Designing a minibinder against ribosomal protein eL38

An exposed leucine, set among lysines on a helix, marks this site on the large ribosomal subunit protein eL38 of Theileria parva. All structures and binding changes described here are a computational model's predictions, not observations.

Target sequence: MPKELKELKDYLSVLKRPDARSVVVYKKKSKGGLLSTKFKVRCSRYLYTFSVPNQVKAAKVEATIPSHLEKKVITNKKN

Starting binder, 88 residues: SSEEEKAGYIKEISEILDGIVAVVAEKAPEKAKQAKGKADLIVDVAEEKPVSKARTARRKAERLKKKAAESPEEVVDEMIDLIIEIAS

Predicted structure:
Amino acid sequence: MPKELKELKDYLSVLKRPDARSVVVYKKKSKGGLLSTKFKVRCSRYLYTFSVPNQVKAAKVEATIPSHLEKKVITNKKN
Amino acid sequence: SSEEEKAGYIKEISEILDGIVAVVAEKAPEKAKQAKGKADLIVDVAEEKPVSKARTARRKAERLKKKAAESPEEVVDEMIDLIIEIAS
């Protein structure tokens, strides 16, 4: 059952959990070329989602993913 | 005023973090991009928070800078803890 994280501190706290296993970086392009990014953190019980609509901030947030977590980047393109 | 005091801390934080990033780029170049991204996020968060959080961020950034030459990978990992603390 997915859980939405509202604040950066909540996202970072989830990343530090010992049961965090992987992060999926889900990028969606609009027709105007703007990217919105969701960070989906897989834990034992829940999939946590942190939405970052600002592309510059999303790049900084992506840098926070620890190297020991499996990272997968998915871009969902629309015509 | 507390706005002027906070601006001073933000400048100091930025300078300290630039130094950390430079040391990481030299000692552990594979971590340099992570260090830069985390440094930028620390500054962004500190700008959004009260002066007390900026003061704490400056003090802790100084501690991280002292460790950066000997333990660059540890410092890069600890930068995330700093973000969490000041964002609280």

That leucine is target L12. From binder helix 4, I80, I83 and I84 gather around it, while D81 forms a salt bridge with target K16. From binder helix 2, D40 and L41 rest against target K60, and D44 pairs with its charge. Each variant makes replacements in the incumbent, the best binder so far.

The first variant combines G37Y, D81T and A87W, and predicted affinity falls sharply. Binder G37, on helix 2, had grazed target K60 and A63, and A87, on helix 4, had grazed target K9. Now no reliable pose emerges. Added bulk or removal of the D81 charge could be responsible.

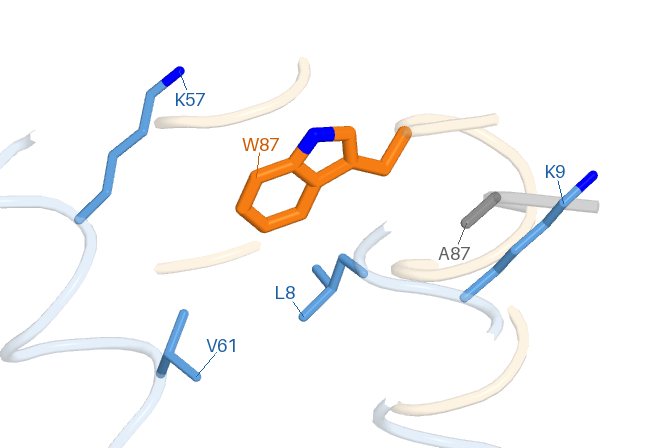
A87W near target L8, K9, K57 and V61, with the old side chain in gray, the new one in orange and target residues in blue. Throughout, dashed lines are the polar contacts of just the one model drawn; the discussion ignores those that don't recur across predictions.

G37L, K38H and L41E together are predicted to be strongly deleterious. All lie on helix 2, and the binder loses any dependable placement. Its L41 had packed against target L8 and K60, where a carboxylate may be costly to bury, though the replacements cannot be separated.

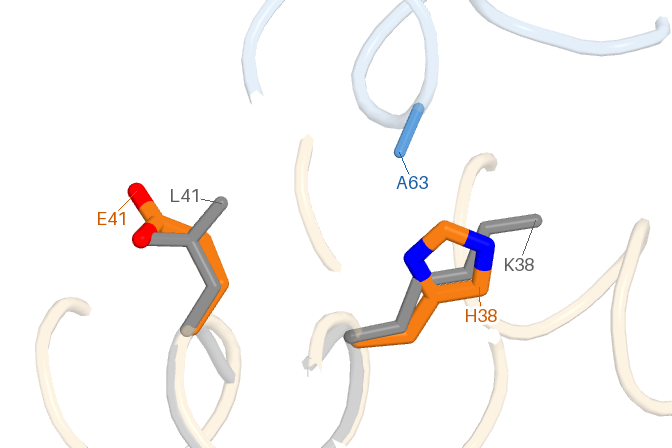
L41E and K38H with target A63, the old binder overlaid on the new pose.

With K38N alone, predicted affinity rises greatly. The lysine only brushed target A63 and T64, whereas asparagine packs against T64. Binder Q34 also settles on that threonine and hydrogen-bonds to its backbone, although I80 leaves target T64 and I84 leaves target K16. A shorter, neutral side chain may let helix 2 sit better on this lysine-rich target. This variant becomes the incumbent.

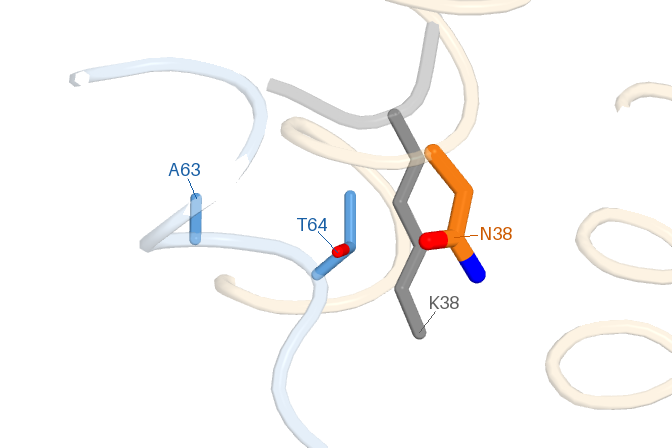
K38N beside target A63 and T64.

The combination of G37A, K49F and D77P is predicted to be beneficial. Alanine nestles against target A63 and T64, which glycine scarcely reached. Binder loop position 49 has no lasting contact before or after, and proline on helix 4 gives up the aspartate's salt bridge to target K16. Alanine plausibly fills a shallow gap and steadies its helix, but its share is not isolated. All three are carried forward.

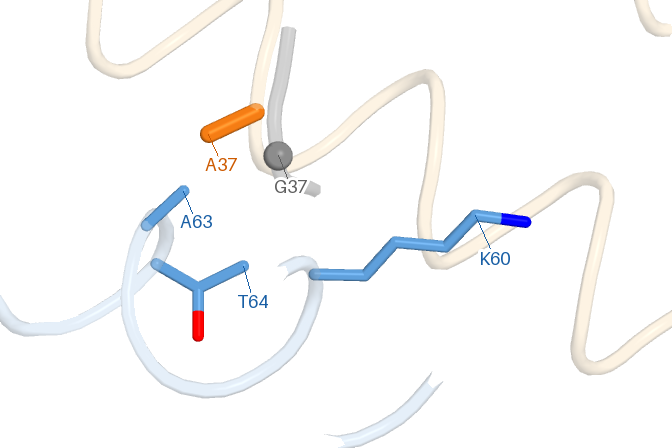
G37A facing target K60, A63 and T64.

A37T makes predicted affinity fall steeply. Where alanine fitted against target A63 and T64, threonine leaves the complex without a trustworthy pose. Its branch close to the backbone probably needs more room than the gap offers.

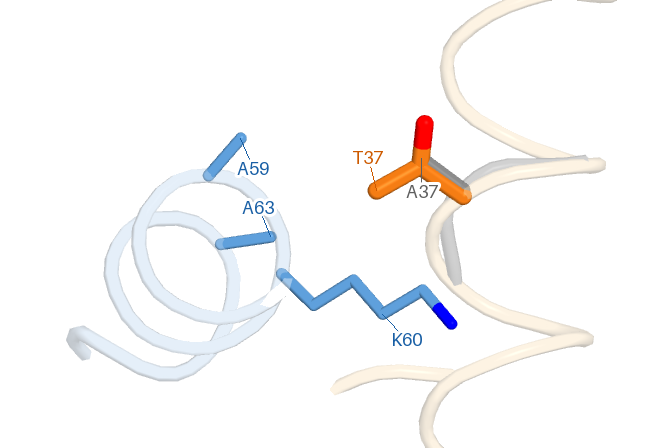
A37T with target A59, K60 and A63, the old binder overlaid on the new pose.

A variant with A37G, T56S and P77S is predicted to be deleterious. Glycine only skims target A63 and T64, and binder E48 loses its salt bridge to target K57. New hydrogen bonds from S77 to target K16 apparently do not compensate. Position 56, on binder helix 3, stays out of steady contact.

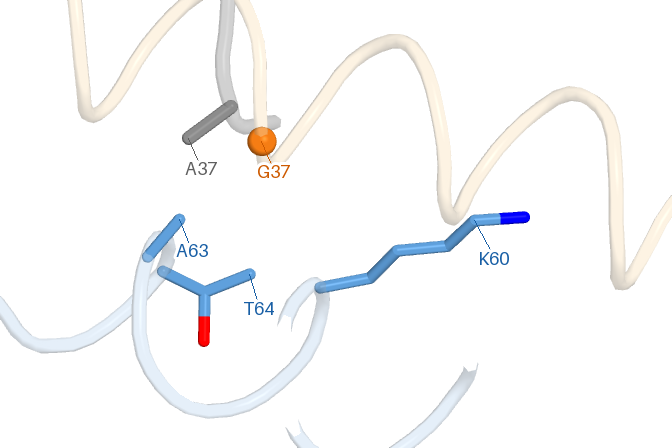
A37G facing target K60, A63 and T64.

For N38W, predicted affinity falls by a large margin. The incumbent's asparagine now only grazes target T64, while tryptophan lies against target L12, L15 and T64. Binder L41, however, parts from target V61. The ring may gain its contacts by disturbing the fit of helix 2.

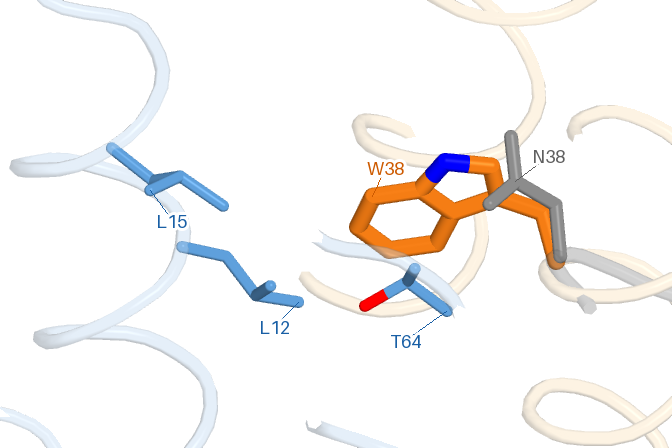
N38W among target L12, L15 and T64.

A37V is predicted to be strongly deleterious. Alanine's fit against target A63 and T64 again gives way to an uncertain pose. Valine resembles threonine in shape but is nonpolar, suggesting that the trouble is size or branching rather than polarity.

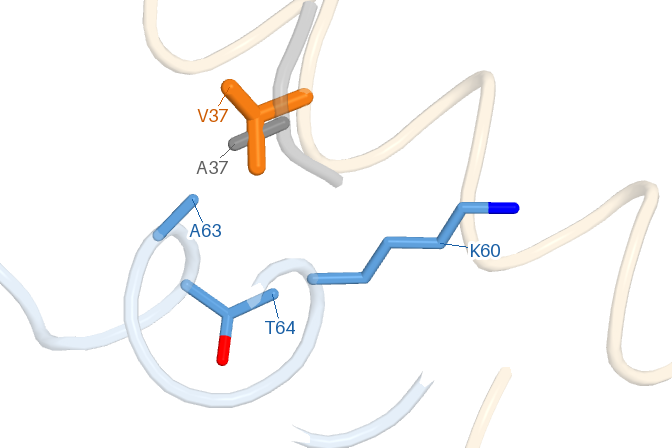
A37V near target K60, A63 and T64.

When G8E, R59K and P77D are combined, predicted affinity falls sharply. Positions 8 and 59, on binder helices 1 and 3, make no persistent target contact. D77 gains a backbone hydrogen bond with target K16, while binder Q34 trades its bond to the target T64 backbone for packing against target P66. That lost bond may matter, though no single replacement can be blamed.

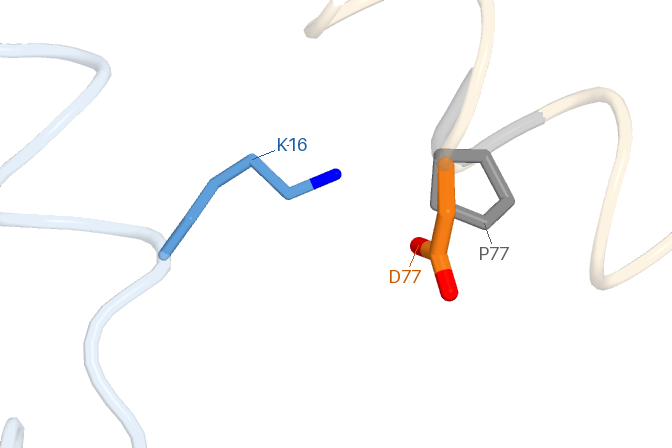
P77D beside target K16.

A87T is predicted to be slightly beneficial. Near the end of helix 4, alanine lightly touched target K9, and threonine just reaches target E7 as well. Such faint contacts do not explain the small gain. T87 joins the incumbent.

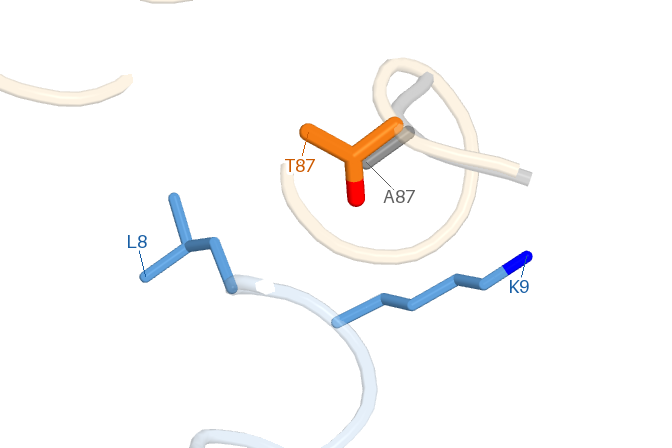
A87T near target L8 and K9.

With A37M, D81E and T87H, predicted affinity falls greatly. E81 keeps the salt bridge to target K16, and H87 leans on target K9. Methionine contacts target A59, K60 and A63 but not T64. Binder Q34 switches its hydrogen bond to the target A63 backbone, and L41 leaves target V61 and T64. The pattern suggests that the longer side chain at 37 displaces helix 2.

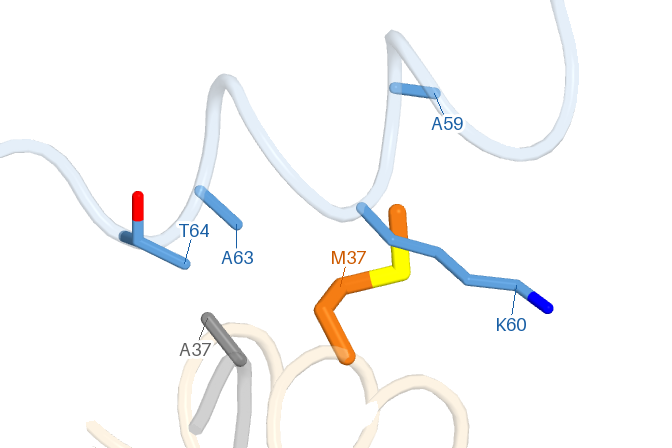
A37M with target A59, K60, A63 and T64.

S88Q, at the binder's C terminus, is predicted to be deleterious. Both side chains merely brush target K9. Binder L41 loses its contact with target V61, but the local contacts offer no clear reason.

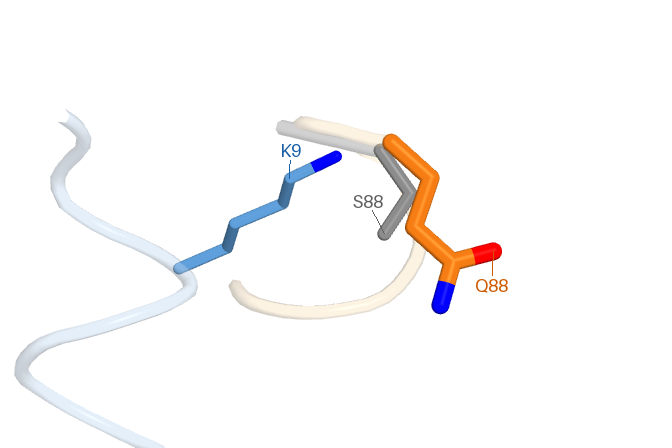
S88Q beside target K9.

Combining E73A, I80K and T87S makes predicted affinity fall steeply. Among these helix 4 residues, E73 had no steady contact and T87 only faint ones, but I80 packed against target L12. The binder can no longer be placed reliably, most plausibly because a charge enters that hydrophobic cluster.

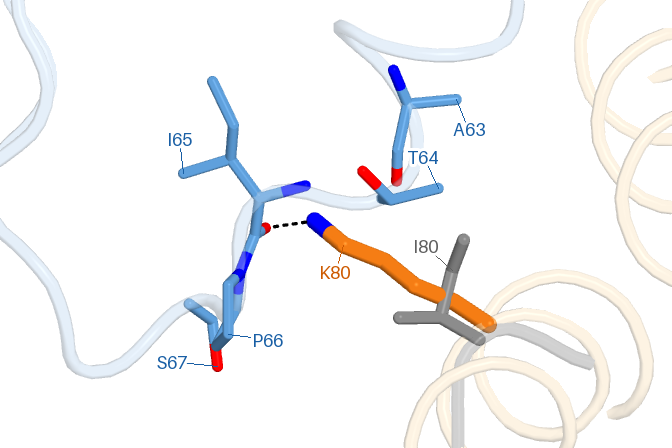
I80K with target A63 through S67, the old binder overlaid on the new pose.

Under Q34V, predicted affinity falls. Valine sits loosely near target A63, T64 and I65, and its side chain cannot make glutamine's hydrogen bond to the T64 backbone. Binder D44 also loses packing against target K60. The amide therefore seems to help position helix 2.

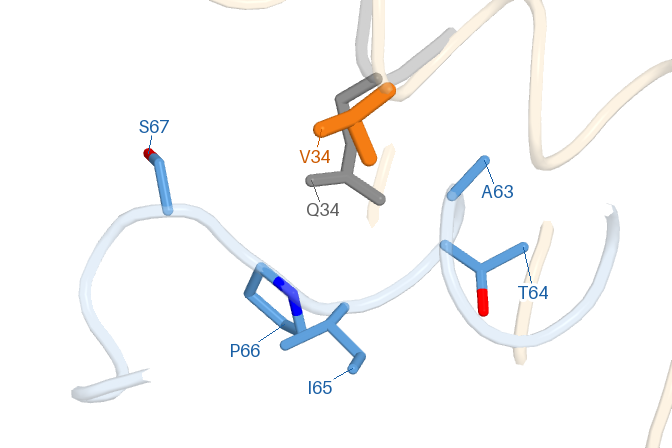
Q34V alongside target A63 through S67.

S14K, E62Q and I80M are jointly predicted to be deleterious. The first two, on helices 1 and 3, have no steady target contact. Methionine keeps target L12 and extends to target L15, K16, T64 and P66, so lost packing does not explain the result. Its flexibility may carry a cost, as may the added positive charge from the other replacements.

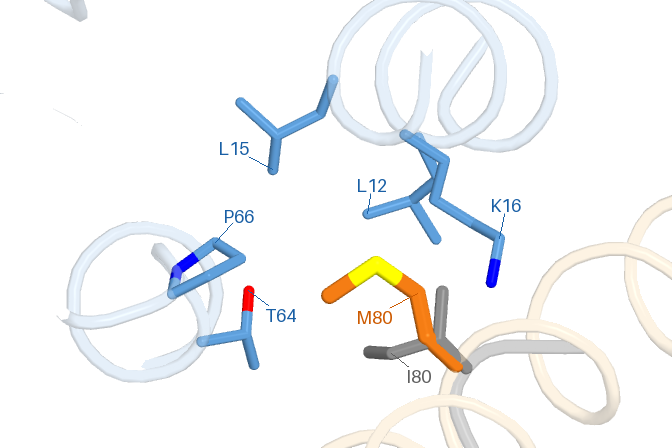
I80M among target L12, L15, K16, T64 and P66.

I84W is predicted to be strongly deleterious. Isoleucine sat against target L12, and with tryptophan no convincing pose remains. The ring is probably too large for this part of the cluster.

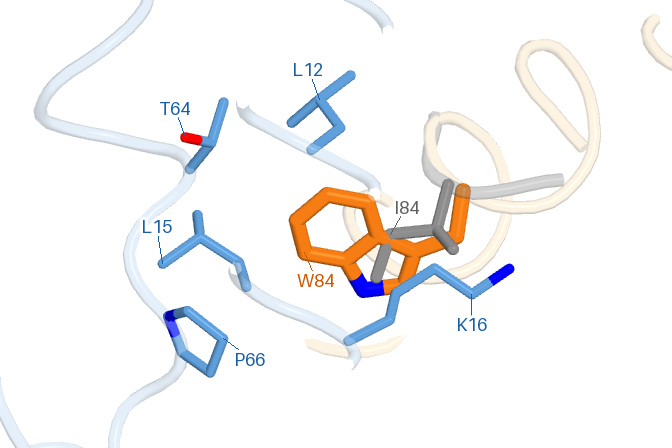
I84W with target L12, L15, K16, T64 and P66, the old binder overlaid on the new pose.

The best design carries G37A, K38N, K49F, D77P and A87T. Its predicted affinity is far above that of the start, and its interface is modelled with confidence.

Final sequence: SSEEEKAGYIKEISEILDGIVAVVAEKAPEKAKQAKANADLIVDVAEEFPVSKARTARRKAERLKKKAAESPEEVVPEMIDLIIEITS

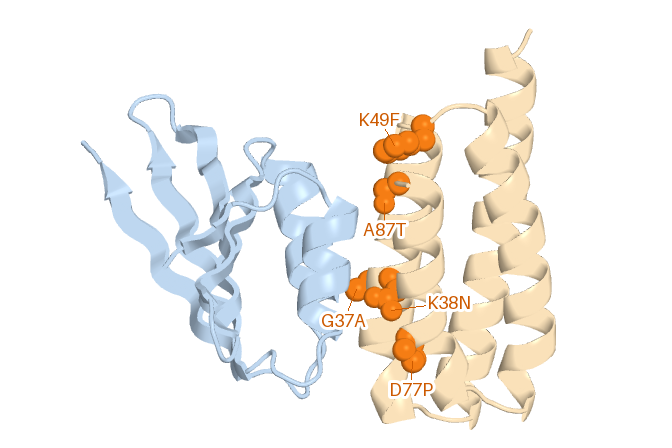
The whole final complex, with the target pale blue, the binder pale orange and side chains that differ from the start as orange spheres.

The predictions favor a binder that meets this target with two closely fitted helices. On helix 4, isoleucines at 80, 83 and 84 cover target L12, and D81 pairs with target K16. On helix 2, hydrophobic L41 lies against target L8, K57, V61 and T64, while acidic D44 pairs with target K57 and K60, and E48 with K57. Near target T64, the preferred binder residues are a hydrogen-bonding glutamine at 34, a small alanine at 37 and a compact, neutral asparagine at 38.

The predictions argue against anything larger than alanine at binder position 37, against tryptophan at 38 or 84 and, less certainly, against charges at 41 or 80. Extra contacts alone do not raise predicted affinity, and variants that pull binder L41 from target V61, or binder Q34 from the target T64 backbone, consistently fare worse in the model.